The surface this antibody covers is a mix of charge and grease: exposed arginines and acidic side chains alongside a stretch of alanines, prolines and isoleucines. It belongs to a helix-turn-helix transcriptional regulator from Nocardia.

The target sequence: MAYRARLRSRTALRDVMSDRRIPVRVLARRAGCGKSIVGLLRSGARMTCTPAIAAKLAAGLDIPAETLFRIEE

The starting antibody Fv: VH: EVQLVQSGAEVKKPGSSVKVSCKASGGIRRFSSTSWVRQAPGQGLEWMGVIIWVYGSADYAQKFQGRVTITADESTSTAYMELSSLRSEDTAVYYCARYEYSPSGGNGYYWGQGTLVTVSS VL: NFMLTQPHSVSESPGKTVTISCTRSSGSIGMVFVQWYQQRPGSAPTTVIYRYTERPSGVPDRFSGSIDSSSNSASLTISGLKTEDEADYYCQSYDMIANQAVFGGGTKLTVL

Folding the sequences together gives this model.
Amino acid sequence: MAYRARLRSRTALRDVMSDRRIPVRVLARRAGCGKSIVGLLRSGARMTCTPAIAAKLAAGLDIPAETLFRIEE
Amino acid sequence: EVQLVQSGAEVKKPGSSVKVSCKASGGIRRFSSTSWVRQAPGQGLEWMGVIIWVYGSADYAQKFQGRVTITADESTSTAYMELSSLRSEDTAVYYCARYEYSPSGGNGYYWGQGTLVTVSS
Amino acid sequence: NFMLTQPHSVSESPGKTVTISCTRSSGSIGMVFVQWYQQRPGSAPTTVIYRYTERPSGVPDRFSGSIDSSSNSASLTISGLKTEDEADYYCQSYDMIANQAVFGGGTKLTVL
């Protein structure tokens, strides 16, 4: 059974990154993931990622993961 | 600094419902969340659920799924928790807890004073 | 689904140091932030540590938090113990798979 983390809104990651003034490159470095997946999630072109990536992104933004993502099957 | 003020103590009969409110002083930040946590006499903290204010969506602990409803009213900066089909084992102090997110820092978790709900026949 | 396990109680003398453990049963302790709450008798909980190690404004610096990947645990350390530190302490994290918060069972700290 595979789980995915889904953004709570298409703009959720962009909005938090803007409020924190954190660009894609910085968040990708903090989260230890590729700039392209961060960019796709930020733009809303991609709405899902693995739960592990979701947790790392939330930690990099200093925000609880449940504020940005909901887990689905 | 966030201050959370909860509604007063309630005495309820089995089978009824209770709705506890939690008002934040100073308004609500966009990405804040409010969780509800209860504590039965002499017991530990038990998470019931959370609401994400900007999205109006809630997640509930499996134990309470179907009996709890968490809502929020942004215009009054107030979150609500309603627990139905009350039983004696629902006697507890009910707390709201809020994660405050701020772009300028100062993130944190803040707790309301608690609301005693007593369920007795 | 994972659990957070804390010792039921710890005790130590004033002026000494105590460490309260919080062991995660599955998955990495470093995956999702751990918070620590203090609850004095008859009072609401208050936050003493969030994001593993951060102190909210007003929390004395004798409270510190840490994590250890080898034991898969978080720890709350209180140095220079005072009688006012006598309280219950809870760790808390979040289960991303179950979409719910997880609390440890709590630790009663006695200052003798």

All structures and binding outcomes here come from computation, not experiment. H: and L: mark the antibody's heavy and light chains, unprefixed residues are the target's, and numbering is sequential along each chain. Each trial mutates the best design so far, the parent sequence.

True or false: H:S33E with L:N99Q would favor binding? True, by prediction, and both are carried forward. In CDR-H1, serine only grazes T67, while glutamate hydrogen-bonds to it and rests against P64 and E66, despite sharing E66's charge. In CDR-L3, glutamine keeps asparagine's packing and backbone hydrogen bond with I71. This trial alone cannot divide the credit.

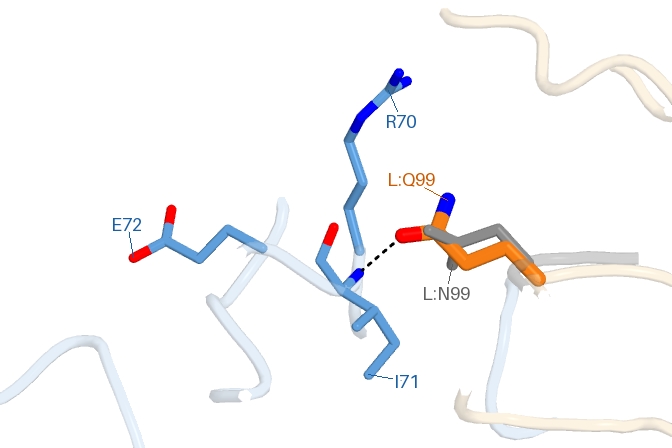
L:N99Q beside R70, I71 and E72, with the old side chain gray, the new one orange and target residues blue. Dashes in these pictures mark polar contacts in a single prediction; the text follows the consensus of the predictions, so the two can differ.

What is the binding consequence of L:G30L with L:A101I? Predicted binding is essentially unaltered, so the parent sequence stays. Neither original residue holds a steady contact, and the larger replacements merely brush K56 and E66, respectively. Nearby, L:M31 trades A55 for P51.

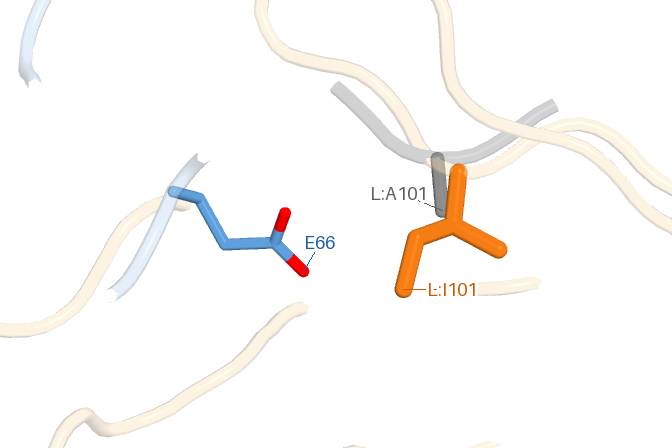
L:A101I near E66.

Is L:Q99N an upgrade? No, a predicted downgrade. Both amides lie against I71 and bond to its backbone, so local contacts don't explain it. Elsewhere, H:E33 leaves P64 and H:Y99 loses its hydrogen bond to D62. Glutamine's extra methylene may let it hold I71 while the heavy chain stays well seated.

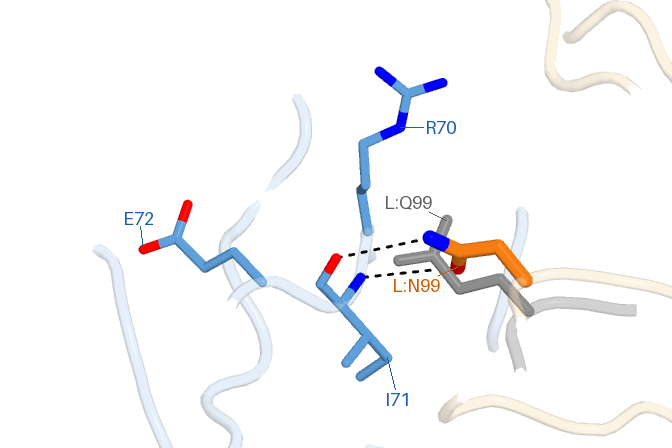
L:Q99N beside R70, I71 and E72.

In what direction, if any, would L:R51Y move binding? Downward, in the model. This CDR-L2 arginine forms a salt bridge with D62. Tyrosine touches D62 and P64 and bonds to the D62 backbone, but that apparently cannot repay the missing charge pair. The H:Y99 bond to D62 also goes.

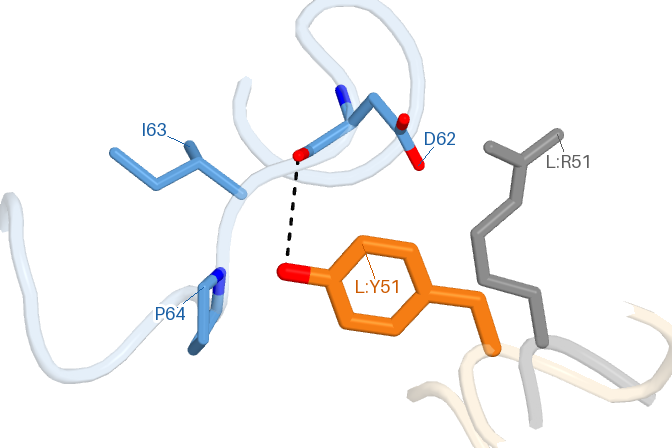
L:R51Y with D62, I63 and P64.

What is the expected effect of L:V32G with L:Q99N? They are expected to diminish binding. Glycine gives up a faint CDR-L1 contact with A55, and asparagine touches I71 without the backbone bond. H:Y101 gains a hydrogen bond to D19, but it and H:Y99 lose contacts with D62, and H:E33 comes off P64.

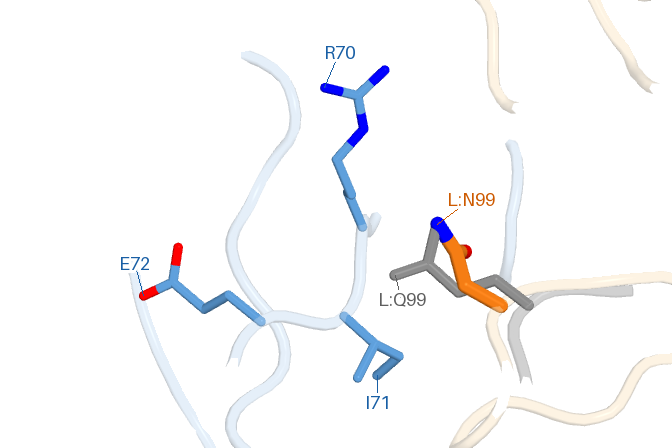
L:Q99N with R70, I71 and E72.

True or false: H:Y99H would favor binding? False; it is predicted to disfavor it. The CDR-H3 tyrosine sits against P64 and hydrogen-bonds to D62, whereas histidine makes no lasting contact, probably because it is too short. H:Y101 also slips off D62.

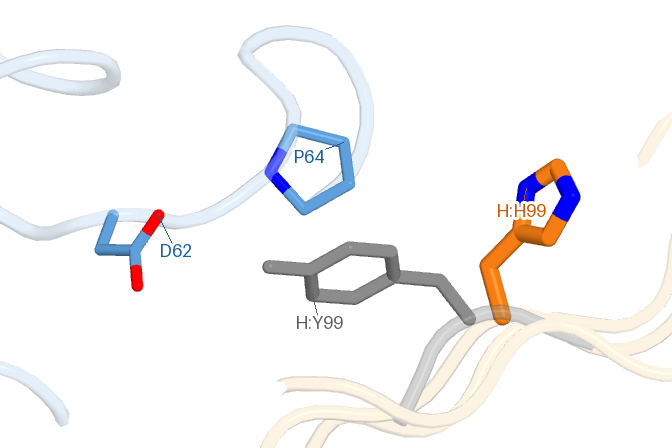
H:Y99H near D62 and P64.

What do L:M96L and L:Q99N together mean for binding? Greatly reduced binding, as computed. In CDR-L3, leucine adds A55 and I71 to methionine's contact with A65, but asparagine lets go of I71 and only skims R70. H:E33 loses P64, H:Y99 its D62 bond, and L:M31 its contact with A52. These scattered losses seem to outweigh the added packing.

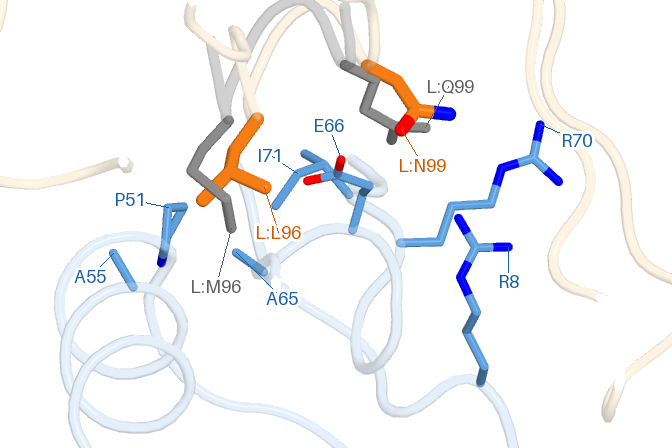
L:M96L and L:Q99N among P51, A55, A65, R70 and I71.

Is H:R30H with H:Y101Q an upgrade? No, the model calls it a downgrade. Histidine forfeits the CDR-H1 salt bridge to D15 and finds no new partner. In CDR-H3, glutamine swaps tyrosine's packing against R20 and D62 for hydrogen bonds to R20 and the D62 backbone. L:M31 also leaves A52 and A55. Either mutation could be responsible.

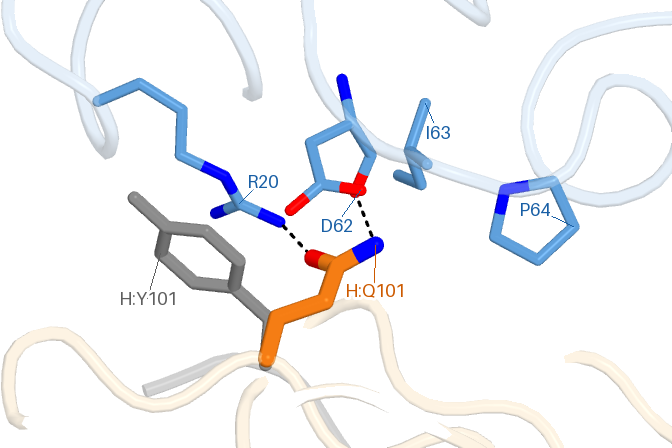
H:Y101Q with R20, D62, I63 and P64.

Which way, if any, would H:Y101R with L:Y94E move binding? Sharply downward, by prediction. The variant cannot be placed reliably on the target, so its contacts are unknown. In the parent sequence, H:Y101 lies against R20 and D62, and L:Y94 in CDR-L3 against E66. Repulsion is plausible, since the mutations could put arginine beside arginine and glutamate beside glutamate.

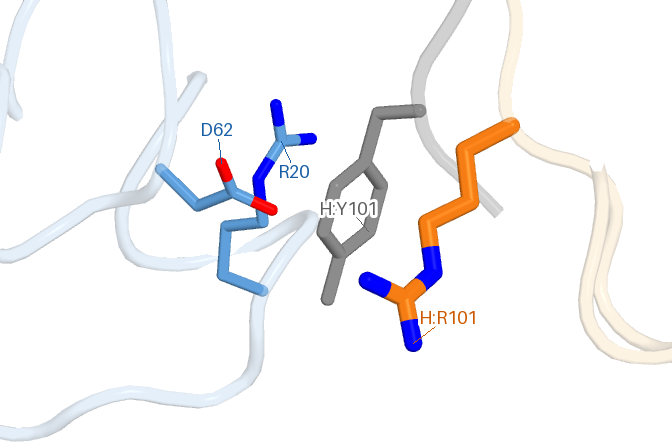
H:Y101R near R20 and D62, with the variant laid onto the parent sequence's pose.

What should we expect from L:M96F with L:Q99N? Diminished binding is expected. Phenylalanine spreads beyond A65 to A5, P51, A54, F69 and I71, but asparagine loses the backbone bond and only grazes R70 and I71. L:M31 drops A52. Because L:Q99N is unfavorable alone, the ring's own effect remains open.

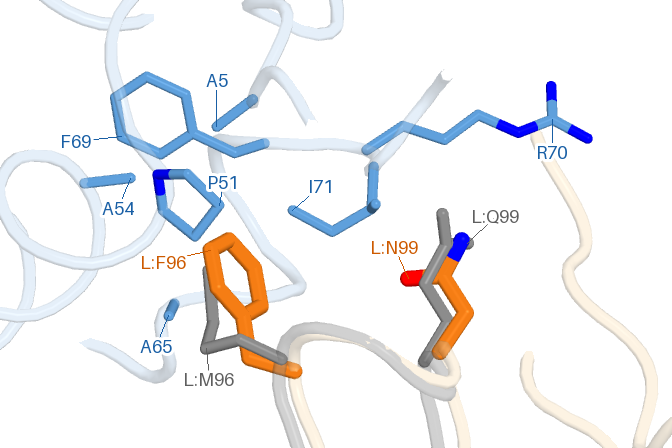
L:M96F and L:Q99N among A5, P51, A54, A65, F69, R70 and I71.

True or false: L:M31I would favor binding? False; predicted binding is about the same, and methionine stays. It rests on A52 and A55, while the shorter, branched isoleucine just brushes A55 and K56. This CDR-L1 packing seems to contribute little.

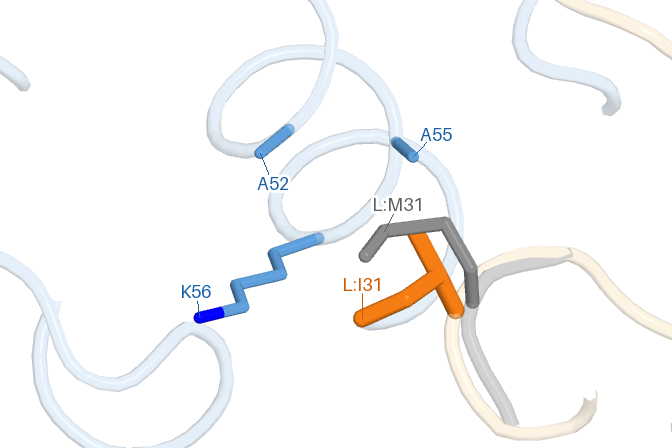
L:M31I beside A52, A55 and K56.

What is the binding consequence of L:Q99D? A large predicted reduction, with no trustworthy pose to inspect. Aspartate is as short as asparagine and also lacks the amide that can donate a hydrogen bond to the I71 backbone. That, along with its negative charge, may explain the steeper fall.

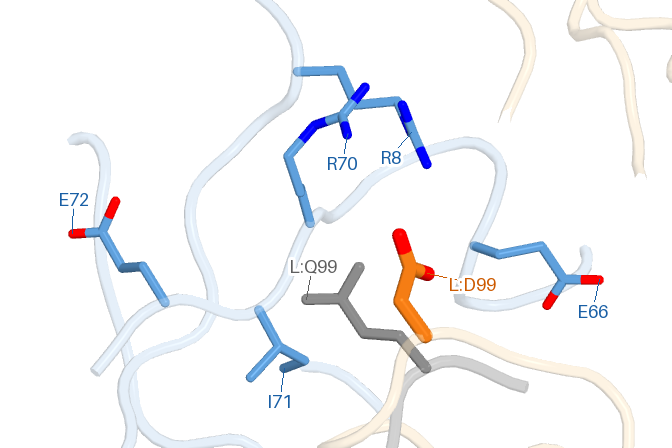
L:Q99D with R8, E66, R70, I71 and E72.

Is H:N107D an upgrade? Yes, a large predicted upgrade, and it joins the parent sequence. This CDR-H3 position switches from a hydrogen bond with D62 to a salt bridge with R20, a likely source of the gain. The surroundings shift too: H:F31 exchanges D19 and I63 for A12 and T67, H:Y55 bonds to the T67 backbone, and H:E33 leaves P64.

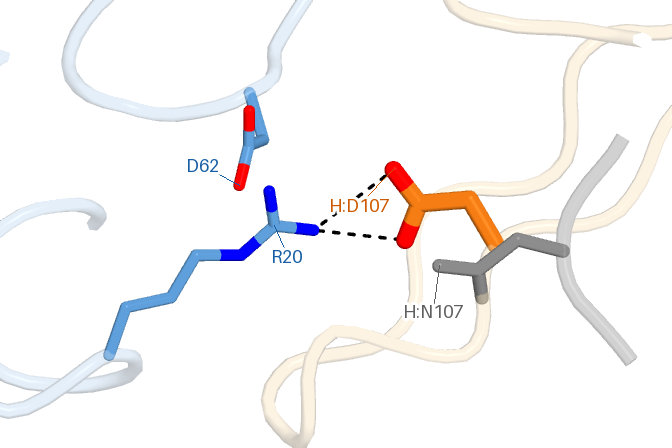
H:N107D near R20 and D62, with the old binder laid onto the new pose.

In what direction, if any, would H:E33F with L:V32I move binding? Upward, in the model, and both are kept. Phenylalanine sacrifices the T67 hydrogen bond but covers P64, E66 and T67 and removes a negative charge beside E66. Isoleucine adds a faint touch of A65 to valine's faint touch of A55. Meanwhile, H:R30 gains hydrogen bonds to S9 and T11, H:F31 shifts its packing from D15 and T67 to I63, and H:Y55 loses its T67 bond. The ring suits its site chemically, but neither mutation is tested alone.

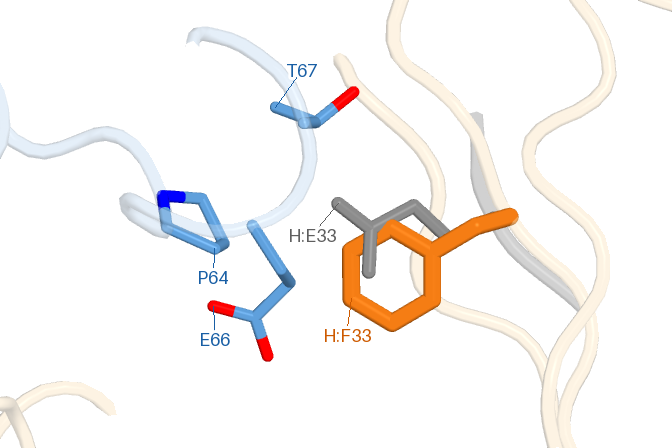
H:E33F against P64, E66 and T67.

What is the expected effect of L:Y52N with L:M96L? Essentially none is expected, so neither is kept. L:52, in CDR-L2, makes no steady contact either way. L:M96 by now reaches P51, A54, A55, A65, F69 and I71. Leucine keeps all but A54 and F69, which apparently suffices.

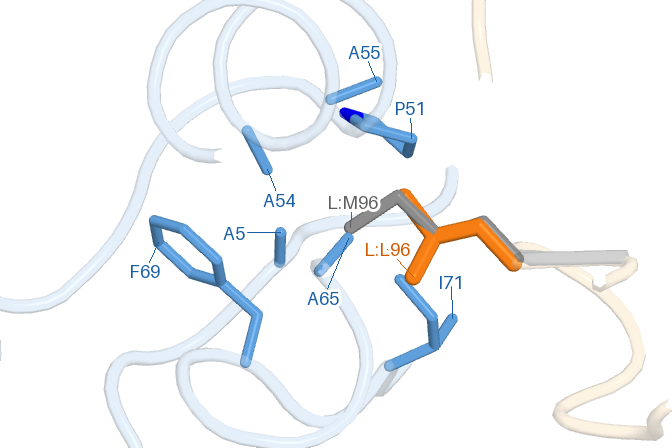
L:M96L among A5, P51, A54, A55, A65, F69 and I71.

The best design carries H:S33F, H:N107D, L:V32I and L:N99Q, and is predicted to bind far better than the start.

Its sequence: VH: EVQLVQSGAEVKKPGSSVKVSCKASGGIRRFSFTSWVRQAPGQGLEWMGVIIWVYGSADYAQKFQGRVTITADESTSTAYMELSSLRSEDTAVYYCARYEYSPSGGDGYYWGQGTLVTVSS VL: NFMLTQPHSVSESPGKTVTISCTRSSGSIGMIFVQWYQQRPGSAPTTVIYRYTERPSGVPDRFSGSIDSSSNSASLTISGLKTEDEADYYCQSYDMIAQQAVFGGGTKLTVL

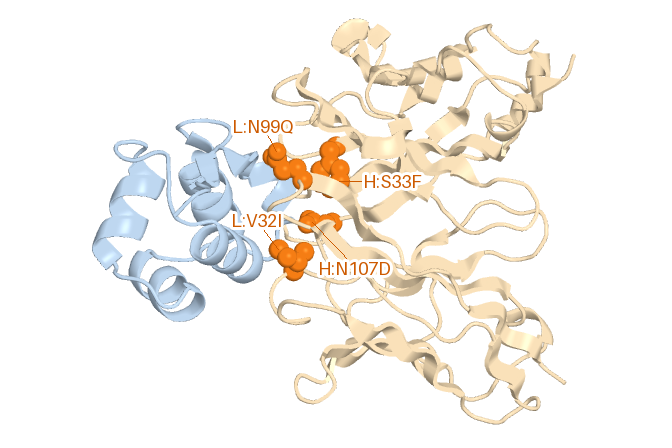
The final complex, with the target pale blue, the binder pale orange and side chains that differ from the start as orange spheres.

For this target, the predictions favor complementary charges: aspartate at H:107 for R20, and arginine over tyrosine at L:51 beside D62. They also favor reach, with glutamine at L:99 for the I71 backbone and tyrosine at H:99 for P64. Paired mutations suggest, less firmly, arginine at H:30 for D15, phenylalanine at H:33 over P64, E66 and T67, and tyrosines at H:101 and L:94. The hydrophobic patch around A65 and I71 appears to accept methionine or leucine at L:96.

The predictions argue against shortening H:99 or L:99, especially to aspartate at L:99, and probably against placing like charges beside R20 and E66. Extra bulk that only skims the target, as at L:30 and L:101, brings no computed gain.